How does an antibody grip a surface crowded with charges of both signs? The site on this archaeal DUF424 domain-containing protein mixed glutamates and aspartates with lysines and arginines, and offered only a little nonpolar surface. A side chain that suited one neighbor could easily repel the next.

The target: MPAPSPKWRRMDHKGFSVRTAAFQGRVLVNICDEELVGKVVEEGKLKVHLSKEFYSGEVVEKGEALRLIRTCSVVNLAGERSVSLAVENEIGTPEAIREIEDVPFLMIYKFSG

The starting antibody Fv: VH: QVQLQQSDAELVKPGASVKISCKASGYNLTNIKQHWVKQKPEQGLEWIGYIYPETDETKYNEKFKGKATLTADKSSSTAYMQLNSLTSEDSAVYFCKMRAIHYWGQGTTLTVSS VL: DIVMTQSQKFMSTSLGNRVSVTCKASQNVDSNLAWFQQKPGQSPKTLIYSADDRKSGVPDRFTGSGSGTDFTLTINNVQSEDLAEYFCQQYDKTPHTFGGGTKLEIK

Here is the predicted structure of the unmutated complex.
Amino acid sequence: MPAPSPKWRRMDHKGFSVRTAAFQGRVLVNICDEELVGKVVEEGKLKVHLSKEFYSGEVVEKGEALRLIRTCSVVNLAGERSVSLAVENEIGTPEAIREIEDVPFLMIYKFSG
Amino acid sequence: QVQLQQSDAELVKPGASVKISCKASGYNLTNIKQHWVKQKPEQGLEWIGYIYPETDETKYNEKFKGKATLTADKSSSTAYMQLNSLTSEDSAVYFCKMRAIHYWGQGTTLTVSS
Amino acid sequence: DIVMTQSQKFMSTSLGNRVSVTCKASQNVDSNLAWFQQKPGQSPKTLIYSADDRKSGVPDRFTGSGSGTDFTLTINNVQSEDLAEYFCQQYDKTPHTFGGGTKLEIK
């Protein structure tokens, strides 16, 4: 029997899980590295469940994730790829990054003057 | 711009202790693990451990338990590594790193000789 | 401990060529793999994180690929400033471990 061909070549091009919500008349977007959704990270007494309830959504490519990071009023980022996408594009402050079990988190607030 | 500035090279005698510093600028070390790495000529790179300054939690490579002690001063944004009971095997370049994989200090050369 | 193996200790190439540096993990590290460049007398510089994400400011001729246990750093259109040692690091499990390095020479 011949070995089956791989059908999911997109494994080399991991996306970002995006979930939006309304928050105090603003758009809040949760962006999480796709591979982290459903995982639990903890350090000391701090435990974060990257739950499907808050983080599972449409999977998008880097370009759309960056667009949302640039345009949404409140951006909640989870994971190395998501946080680095913002920081490498000078969005948000590195000083606000928090790591839990080597997973970085960053919340970005944008205020209209 | 994130920058890590390490203390100057050290020449010390066997049996002594040394404390290497790593000062962060453009960066708040409080909520970020501070990692340390040893590089010996011909032997490559070894991860020593990290400190999480917010909680003072440390984790060490078993090879360096008892040899290295990691501390941090949040108010000065400075991480420290103390190396005890020095031998010639401790002669190396030591690097601090932020966020495990992103930022490297310039390195501190330690020479242990009699 | 996860052993990271770079079987190519030295490589020699000419300007404009394409080279590939390989890194093999002794067990699955998912995509928790970084590539570093170290030029003589300097500290390492991060090129690639998460196996295939390029750090800001790194030329696009550097690409990372692979996942699990087999990883590749590819340098297209090699330039003279690419004279350096390249090494990988897994950060999936502690202790974090490094490959032995691959020294690239430009003829």
């Amino acid at each position: 029997m011949p070995a089956p061909s791989p059908k999911w070549r997109r494994m080399d091009h991991k996306g970002f899980s995006v979930r939006t919500a309304a928050f105090q008349g603003r758009v809040l977007v949760n962006i999480c590295d796709e591979e982290l959704v459903g995982k639990v990270v903890e350090e000391g007494k701090l435990k974060v469940h990257l739950s499907k309830e808050f983080y599972s959504g449409e999977v998008v490519e880097k370009g759309e994730a960056l667009r949302l990071i640039r345009t949404c009023s409140v951006v909640n980022l989870a994971g190395e790829r998501s946080v680095s996408l913002a920081v490498e594009n000078e969005i948000g402050t590195p000083e606000a990054i928090r790591e839990i079990e080597d997973v970085p988190f960053l919340m970005i607030y944008k205020f209209s003057g | 711009q994130v920058q890590l500035q390490q203390s100057d090279a050290e020449l010390v005698k066997p049996g002594a202790s040394v404390k290497i510093s790593c000062k962060a600028s453009g960066y708040n070390l409080t909520n970020i693990k501070q990692h340390w790495v040893k590089q010996k000529p011909e032997q490559g790179l070894e991860w020593i451990g990290y400190i999480y300054p917010e909680t003072d939690e440390t984790k060490y490579n078993e090879k360096f338990k008892g040899k290295a002690t990691l501390t941090a001063d949040k108010s000065s944004s400075t991480a420290y590594m103390q190396l005890n009971s020095l031998t010639s095997e401790d002669s190396a370049v030591y690097f601090c790193k932020m966020r495990a994989i992103h930022y490297w200090g310039q390195g501190t050369t330690l020479t242990v000789s009699s | 401990d996860i052993v990271m193996t770079q079987s190519q200790k030295f490589m020699s190439t000419s300007l404009g060529n394409r080279v590939s540096v390989t890194c093999k993990a002794s067990q699955n590290v998912d995509s928790n793999l970084a590539w570093f460049q170290q030029k003589p007398g300097q500290s390492p510089k991060t090129l690639i994180y998460s196996a295939d994400d390029r750090k800001s400011g790194v030329p696009d001729r550097f690409t990372g690929s692979g996942s699990g246990t087999d990883f590749t750093l590819t340098i297209n259109n090699v330039q003279s400033e690419d004279l350096a040692e390249y090494f990988c690091q897994q950060y999936d499990k502690t202790p974090h471990t490094f490959g032995g390095g691959t020294k690239l020479e430009i003829k």

All structures and binding outcomes here were predicted, with no experimental measurements behind them. Numbering runs sequentially along each chain. Antibody residues are marked heavy or light, and unmarked residues belong to the target.

At the start, the heavy loops lay against the stretch from P94 to D102 and reached E43 and E80. The light chain's CDR-L2 region faced K62, R81 and E88. Each round applied substitutions to the working design, the best one so far.

The first round changed heavy K to Y at position 33, heavy R to W at 99 and light Y to L at 49, giving a far poorer predicted binder. Heavy K33 had formed salt bridges with E43 and D102, heavy R99 had paired with E80, and light Y49 had rested on E80 and S84. The variant could not be placed reliably, perhaps because it had lost positive charges facing acidic ground.

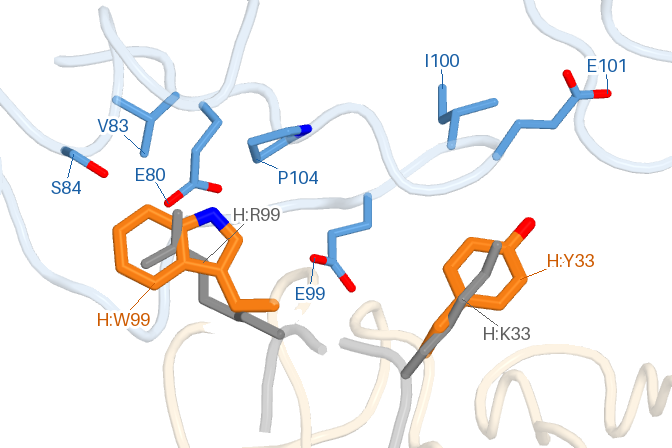
Heavy R99W and K33Y near the target's E80, E99 and P104, with old side chains gray, new ones orange and target residues blue. Dashes in these pictures mark polar contacts in a single prediction; some don't hold up in repeat predictions, and the text doesn't count them.

Calculations indicated that heavy I to D at position 32, heavy Y to L at 103 and light S to A at 56 strongly disfavored complex formation. No dependable pose emerged. Heavy Y103 had only grazed V87, and light S56 had bonded to E88 through backbone. Heavy I32, however, had leaned on I97 and E99, a plausibly hostile spot for an aspartate.

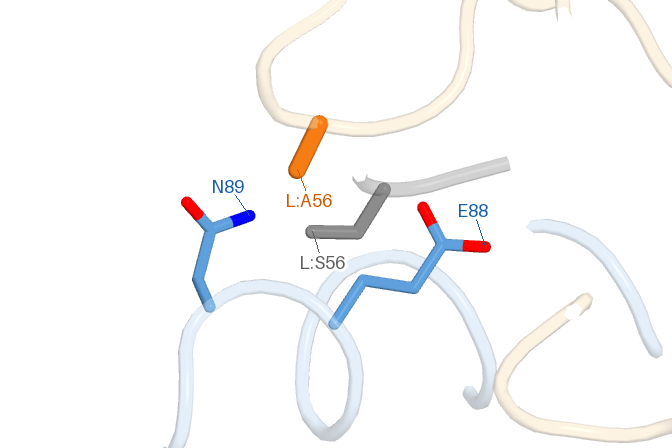
Light S56A beside the target's E88 and N89.

Introducing heavy N to K at position 31 and heavy E to M at 54 raised predicted binding greatly, and this became the working design. Heavy K31 kept the backbone hydrogen bond to E99 and the contact with R98, while also reaching I97. Heavy M54 gave up a salt bridge to R98, but removing an acid near E43 may have compensated. Heavy R99 also switched partners from E80 to D102.

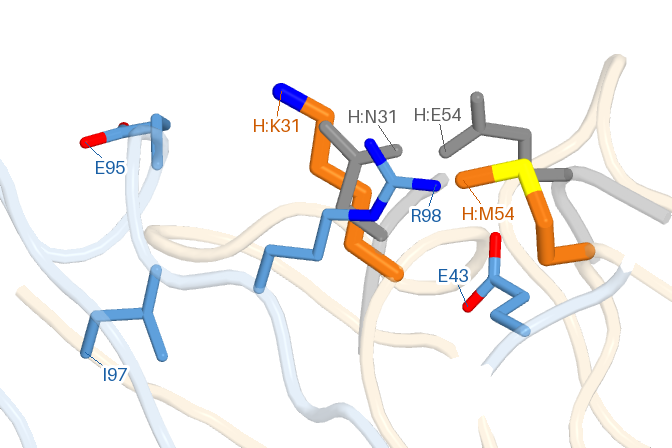
Heavy N31K and E54M with the target's E43, I97 and R98.

Relative to this design, heavy M to E at position 54 with heavy H to G at 102 made a far poorer modelled binder. The restored glutamate sat near E43, a like charge, without recovering its bridge to R98. Glycine lost the hydrogen bond that heavy H102 had made to E80.

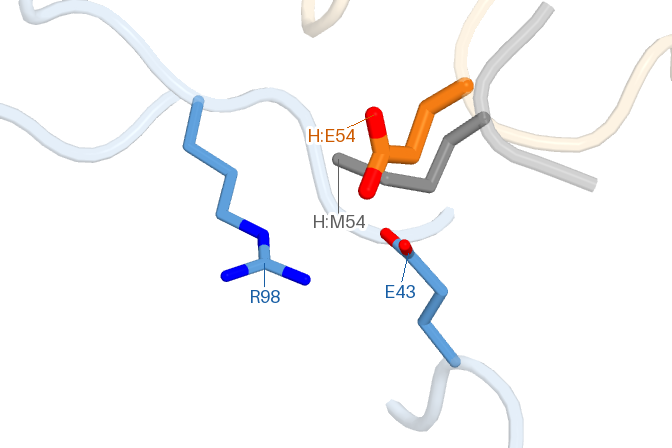
Heavy M54E near the target's E43 and R98.

The next round combined heavy M to E at position 54, light N to H at 32 and light D to E at 53, and was computed to disfavor the complex strongly. Light E53 bridged to R81 as well as K62, yet heavy E54 and light H32 found no stable partners. As in the previous round, heavy K31 left I97 and sat close to the similarly charged R98.

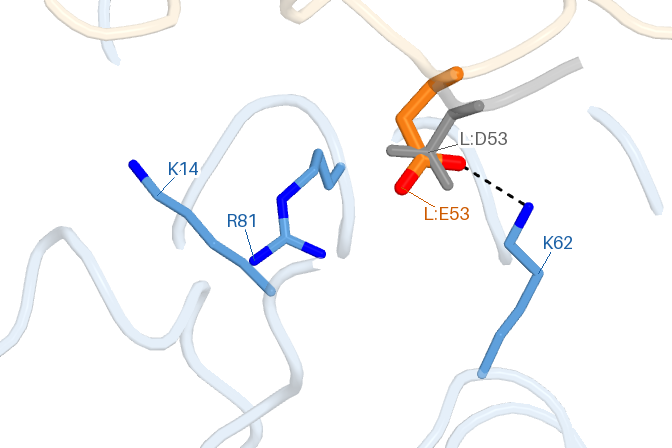
Light D53E among the target's K14, K62 and R81.

Introducing heavy M to E at position 54, A to V at 100 and H to G at 102 lowered predicted binding. Heavy A100's contact with P104 disappeared, as did heavy H102's bond to E80. Every return to heavy E54 had now fared worse, though always alongside other substitutions.

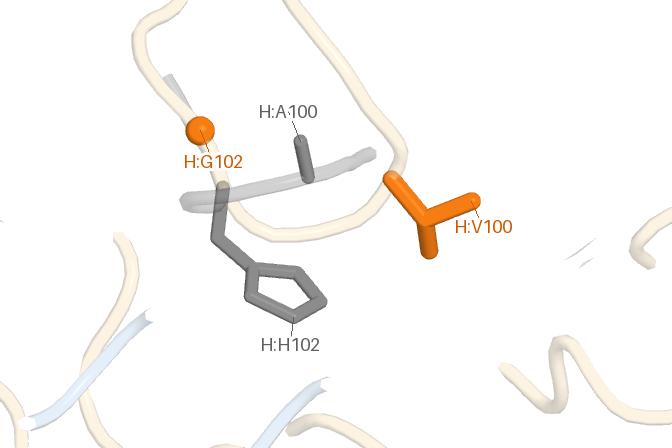
Heavy A100V and H102G, with the old binder laid onto the new pose and no target residue close enough to draw.

Heavy Y to R at position 52, light S to N at 50 and light S to M at 56 made a poorer predicted binder. The arginine formed a salt bridge with E43 but lacked the tyrosine's packing there. On the light chain, the hydrogen bonds from position 50 to K14 and from 56 to E88 were lost, suggesting that the small serines had fitted better.

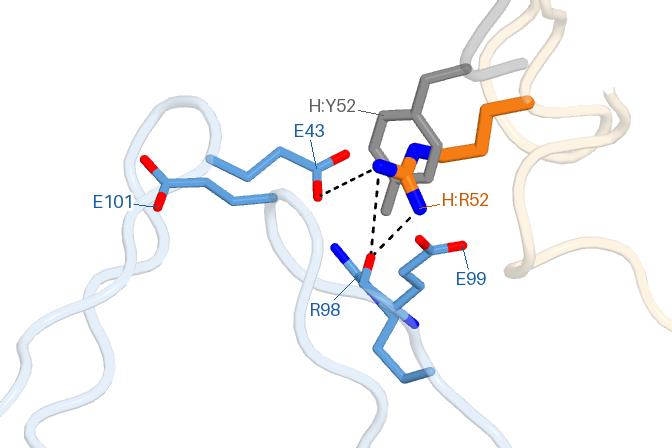
Heavy Y52R near the target's E43, R98 and E99.

Calculations indicated that heavy Y to W at position 52, light Y to P at 49 and light K to E at 55 strongly disfavored binding. The complex had no trustworthy arrangement. Light K55 had paired with E88, so reversing its charge probably brought repulsion. Proline may have distorted the framework facing R81 and S84, while tryptophan lacked the hydroxyl that heavy Y52 had offered E43.

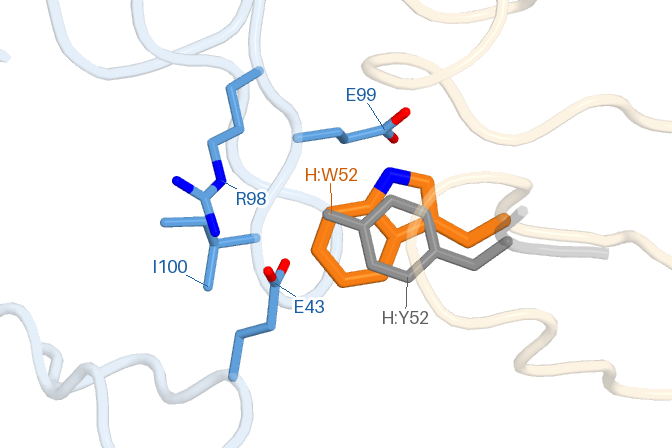
Heavy Y52W near the target's E43 and E99, with the variant laid onto the earlier design's pose.

Introducing heavy K to N at position 33, heavy M to L at 54 and light S to R at 50 sharply lowered expected binding. The pose was too uncertain to read. Asparagine could not reproduce heavy K33's salt bridge to D102, and arginine at light 50 would have placed a bulky positive group beside K14 and R81.

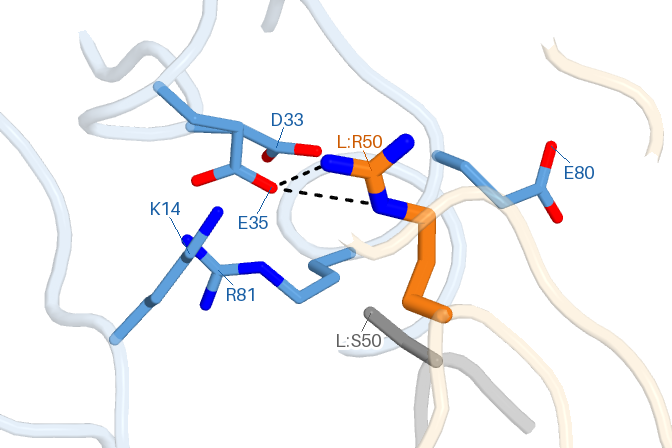
Light S50R amid the target's K14, E35, E80 and R81.

Heavy I to V at position 101 with light D to R at 53 produced a far poorer predicted binder. The shorter valine no longer held I97. Light D53 had formed a salt bridge with K62, whereas the arginine faced like charges in both K62 and R81. Either change could have contributed.

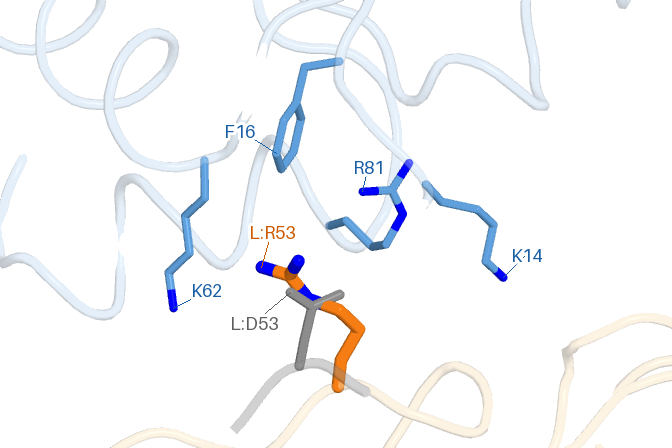
Light D53R near the target's K62 and R81.

Calculations indicated that heavy R to I at position 99, heavy I to L at 101 and light K to R at 55 favored complex formation, and all were carried forward. Heavy L101 still lay against I97, and light R55 still paired with E88. Heavy I99 surrendered the bridge to D102 and made no lasting contact. The gain may have come from CDR-H1, where heavy Y27, N28 and L29 picked up contacts with P94 or E95.

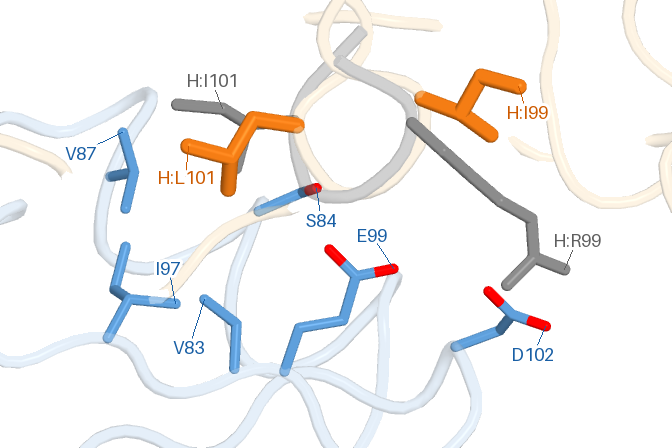
Heavy I101L and R99I near the target's I97, E99 and D102.

Introducing heavy Y to S at position 52 and heavy A to W at 100 lowered predicted binding from this new baseline. The tryptophan spread beyond alanine's E99 and P104 contacts to E80, V83 and I97. But heavy L101 lost I97, and the serine scarcely reached E43. Extra contact at one position had apparently not offset the losses elsewhere.

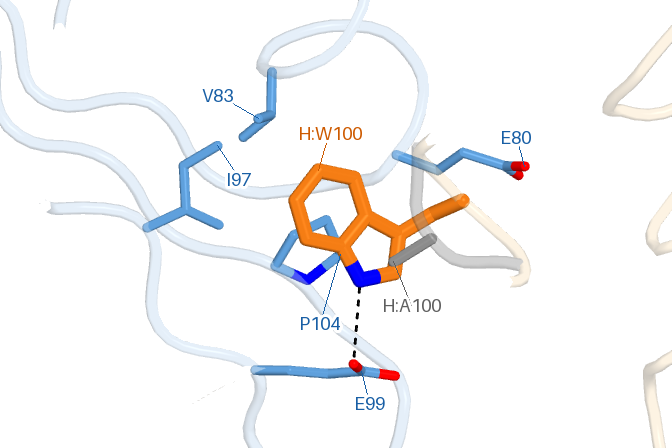
Heavy A100W among the target's E80, V83, I97, E99 and P104.

Heavy Y to K at position 52, light S to P at 31 and light Y to A at 49 made a roughly equivalent predicted binder, so the working design stayed. The lysine bridged to E43 and retained the hydrogen bond to E99's backbone. This may have balanced light P31's looser contact with K14 and light A49's loss of packing against E80, R81 and S84.

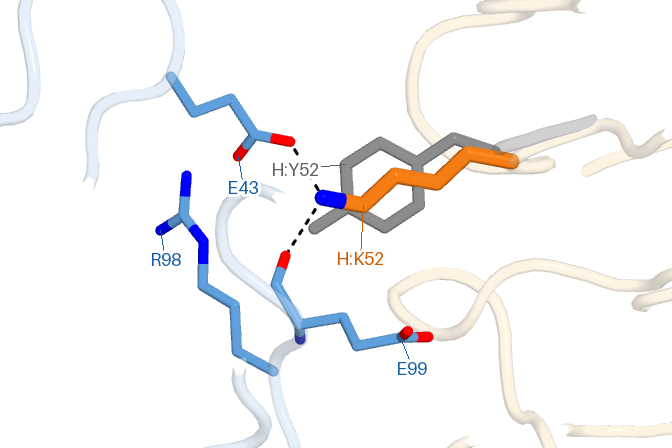
Heavy Y52K near the target's E43, R98 and E99.

Heavy Y to K at position 27, light S to F at 31 and light S to E at 50 were computed to disfavor the complex. Heavy K27 kept E95 but lost P94, while light F31 still touched K14. Light E50 gave up serine's side-chain hydrogen bond to K14 and brought negative charge near E35 and E80, a likely penalty.

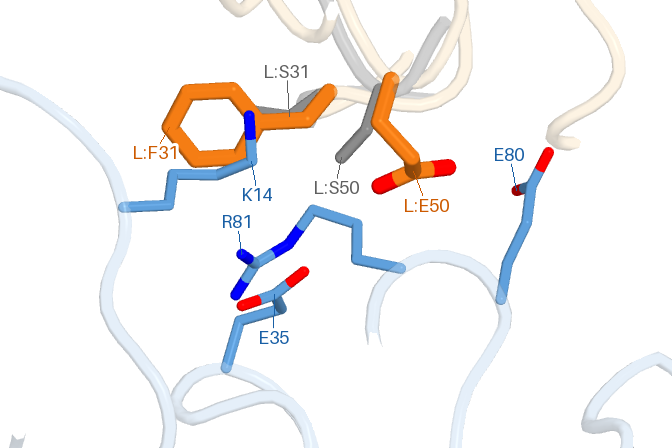
Light S50E and S31F near the target's K14, E35, E80 and R81.

Introducing light Y to W at position 49 and light R to T at 55 greatly lowered predicted binding. No reliable complex was found. Threonine could not supply the salt bridge to E88, and tryptophan may have been too large for the tyrosine's place against E80, R81 and S84.

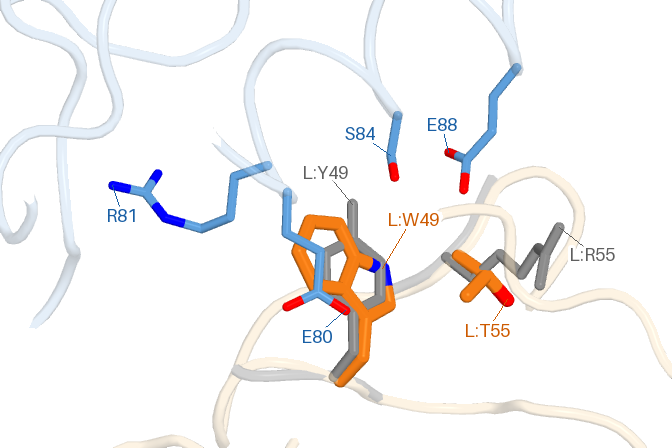
Light Y49W and R55T beside the target's E80, R81, S84 and E88.

Heavy L to F at position 29 with heavy H to G at 102 made a far poorer modelled binder, again without a dependable pose. The ring may have fitted badly where leucine had met P94 and E95. Glycine could not replace histidine's bond to E80, and every variant carrying it had fared worse, though none isolated it.

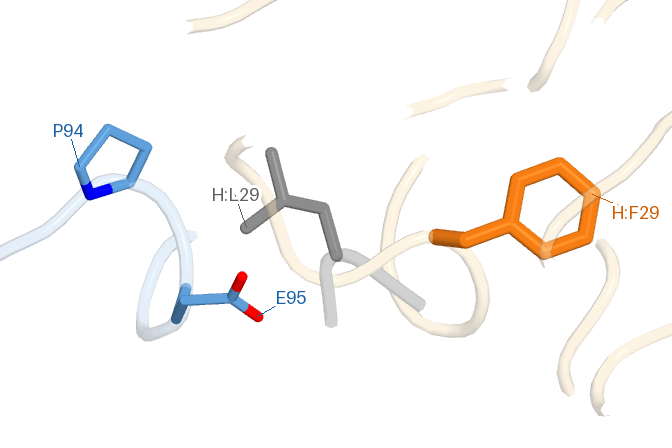
Heavy L29F beside the target's P94 and E95.

The best design overall therefore carried heavy K31, M54, I99 and L101 with light R55. It had a confidently modelled interface and was predicted to bind far better than the start.

Its sequence: VH: QVQLQQSDAELVKPGASVKISCKASGYNLTKIKQHWVKQKPEQGLEWIGYIYPMTDETKYNEKFKGKATLTADKSSSTAYMQLNSLTSEDSAVYFCKMIALHYWGQGTTLTVSS VL: DIVMTQSQKFMSTSLGNRVSVTCKASQNVDSNLAWFQQKPGQSPKTLIYSADDRRSGVPDRFTGSGSGTDFTLTINNVQSEDLAEYFCQQYDKTPHTFGGGTKLEIK

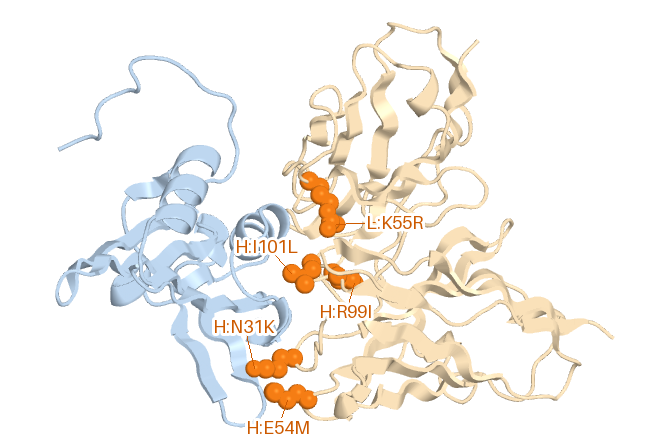
The whole final complex, with the target pale blue, the binder pale orange and side chains that differ from the start shown as orange spheres.

Although grouped substitutions left individual credit uncertain, the predictions favored charges matched to their immediate neighbors: lysine at heavy 33 for D102, lysine or arginine at light 55 for E88, and aspartate at light 53 for K62 and R81. They favored hydrogen bonds from heavy H102 to E80 and from the small serines at light 50 and 56 to K14 and E88. Heavy 52 suited a side chain that reached both E43 and the E99 backbone, with tyrosine retained and lysine tolerated in one combination.

The favored packing put heavy Y27 and L29 on P94 and E95, heavy I32 and L101 on I97, and heavy K31 and M54 on R98, with heavy K31 also bonded to E99 backbone to backbone. The predictions argued against acids at heavy 32 or 54, charge reversals at light 53 or 55, large or charged residues at light 50, and glycine at heavy 102. On this crowded surface, a salt bridge seemed most useful where the charge also suited the residues around it.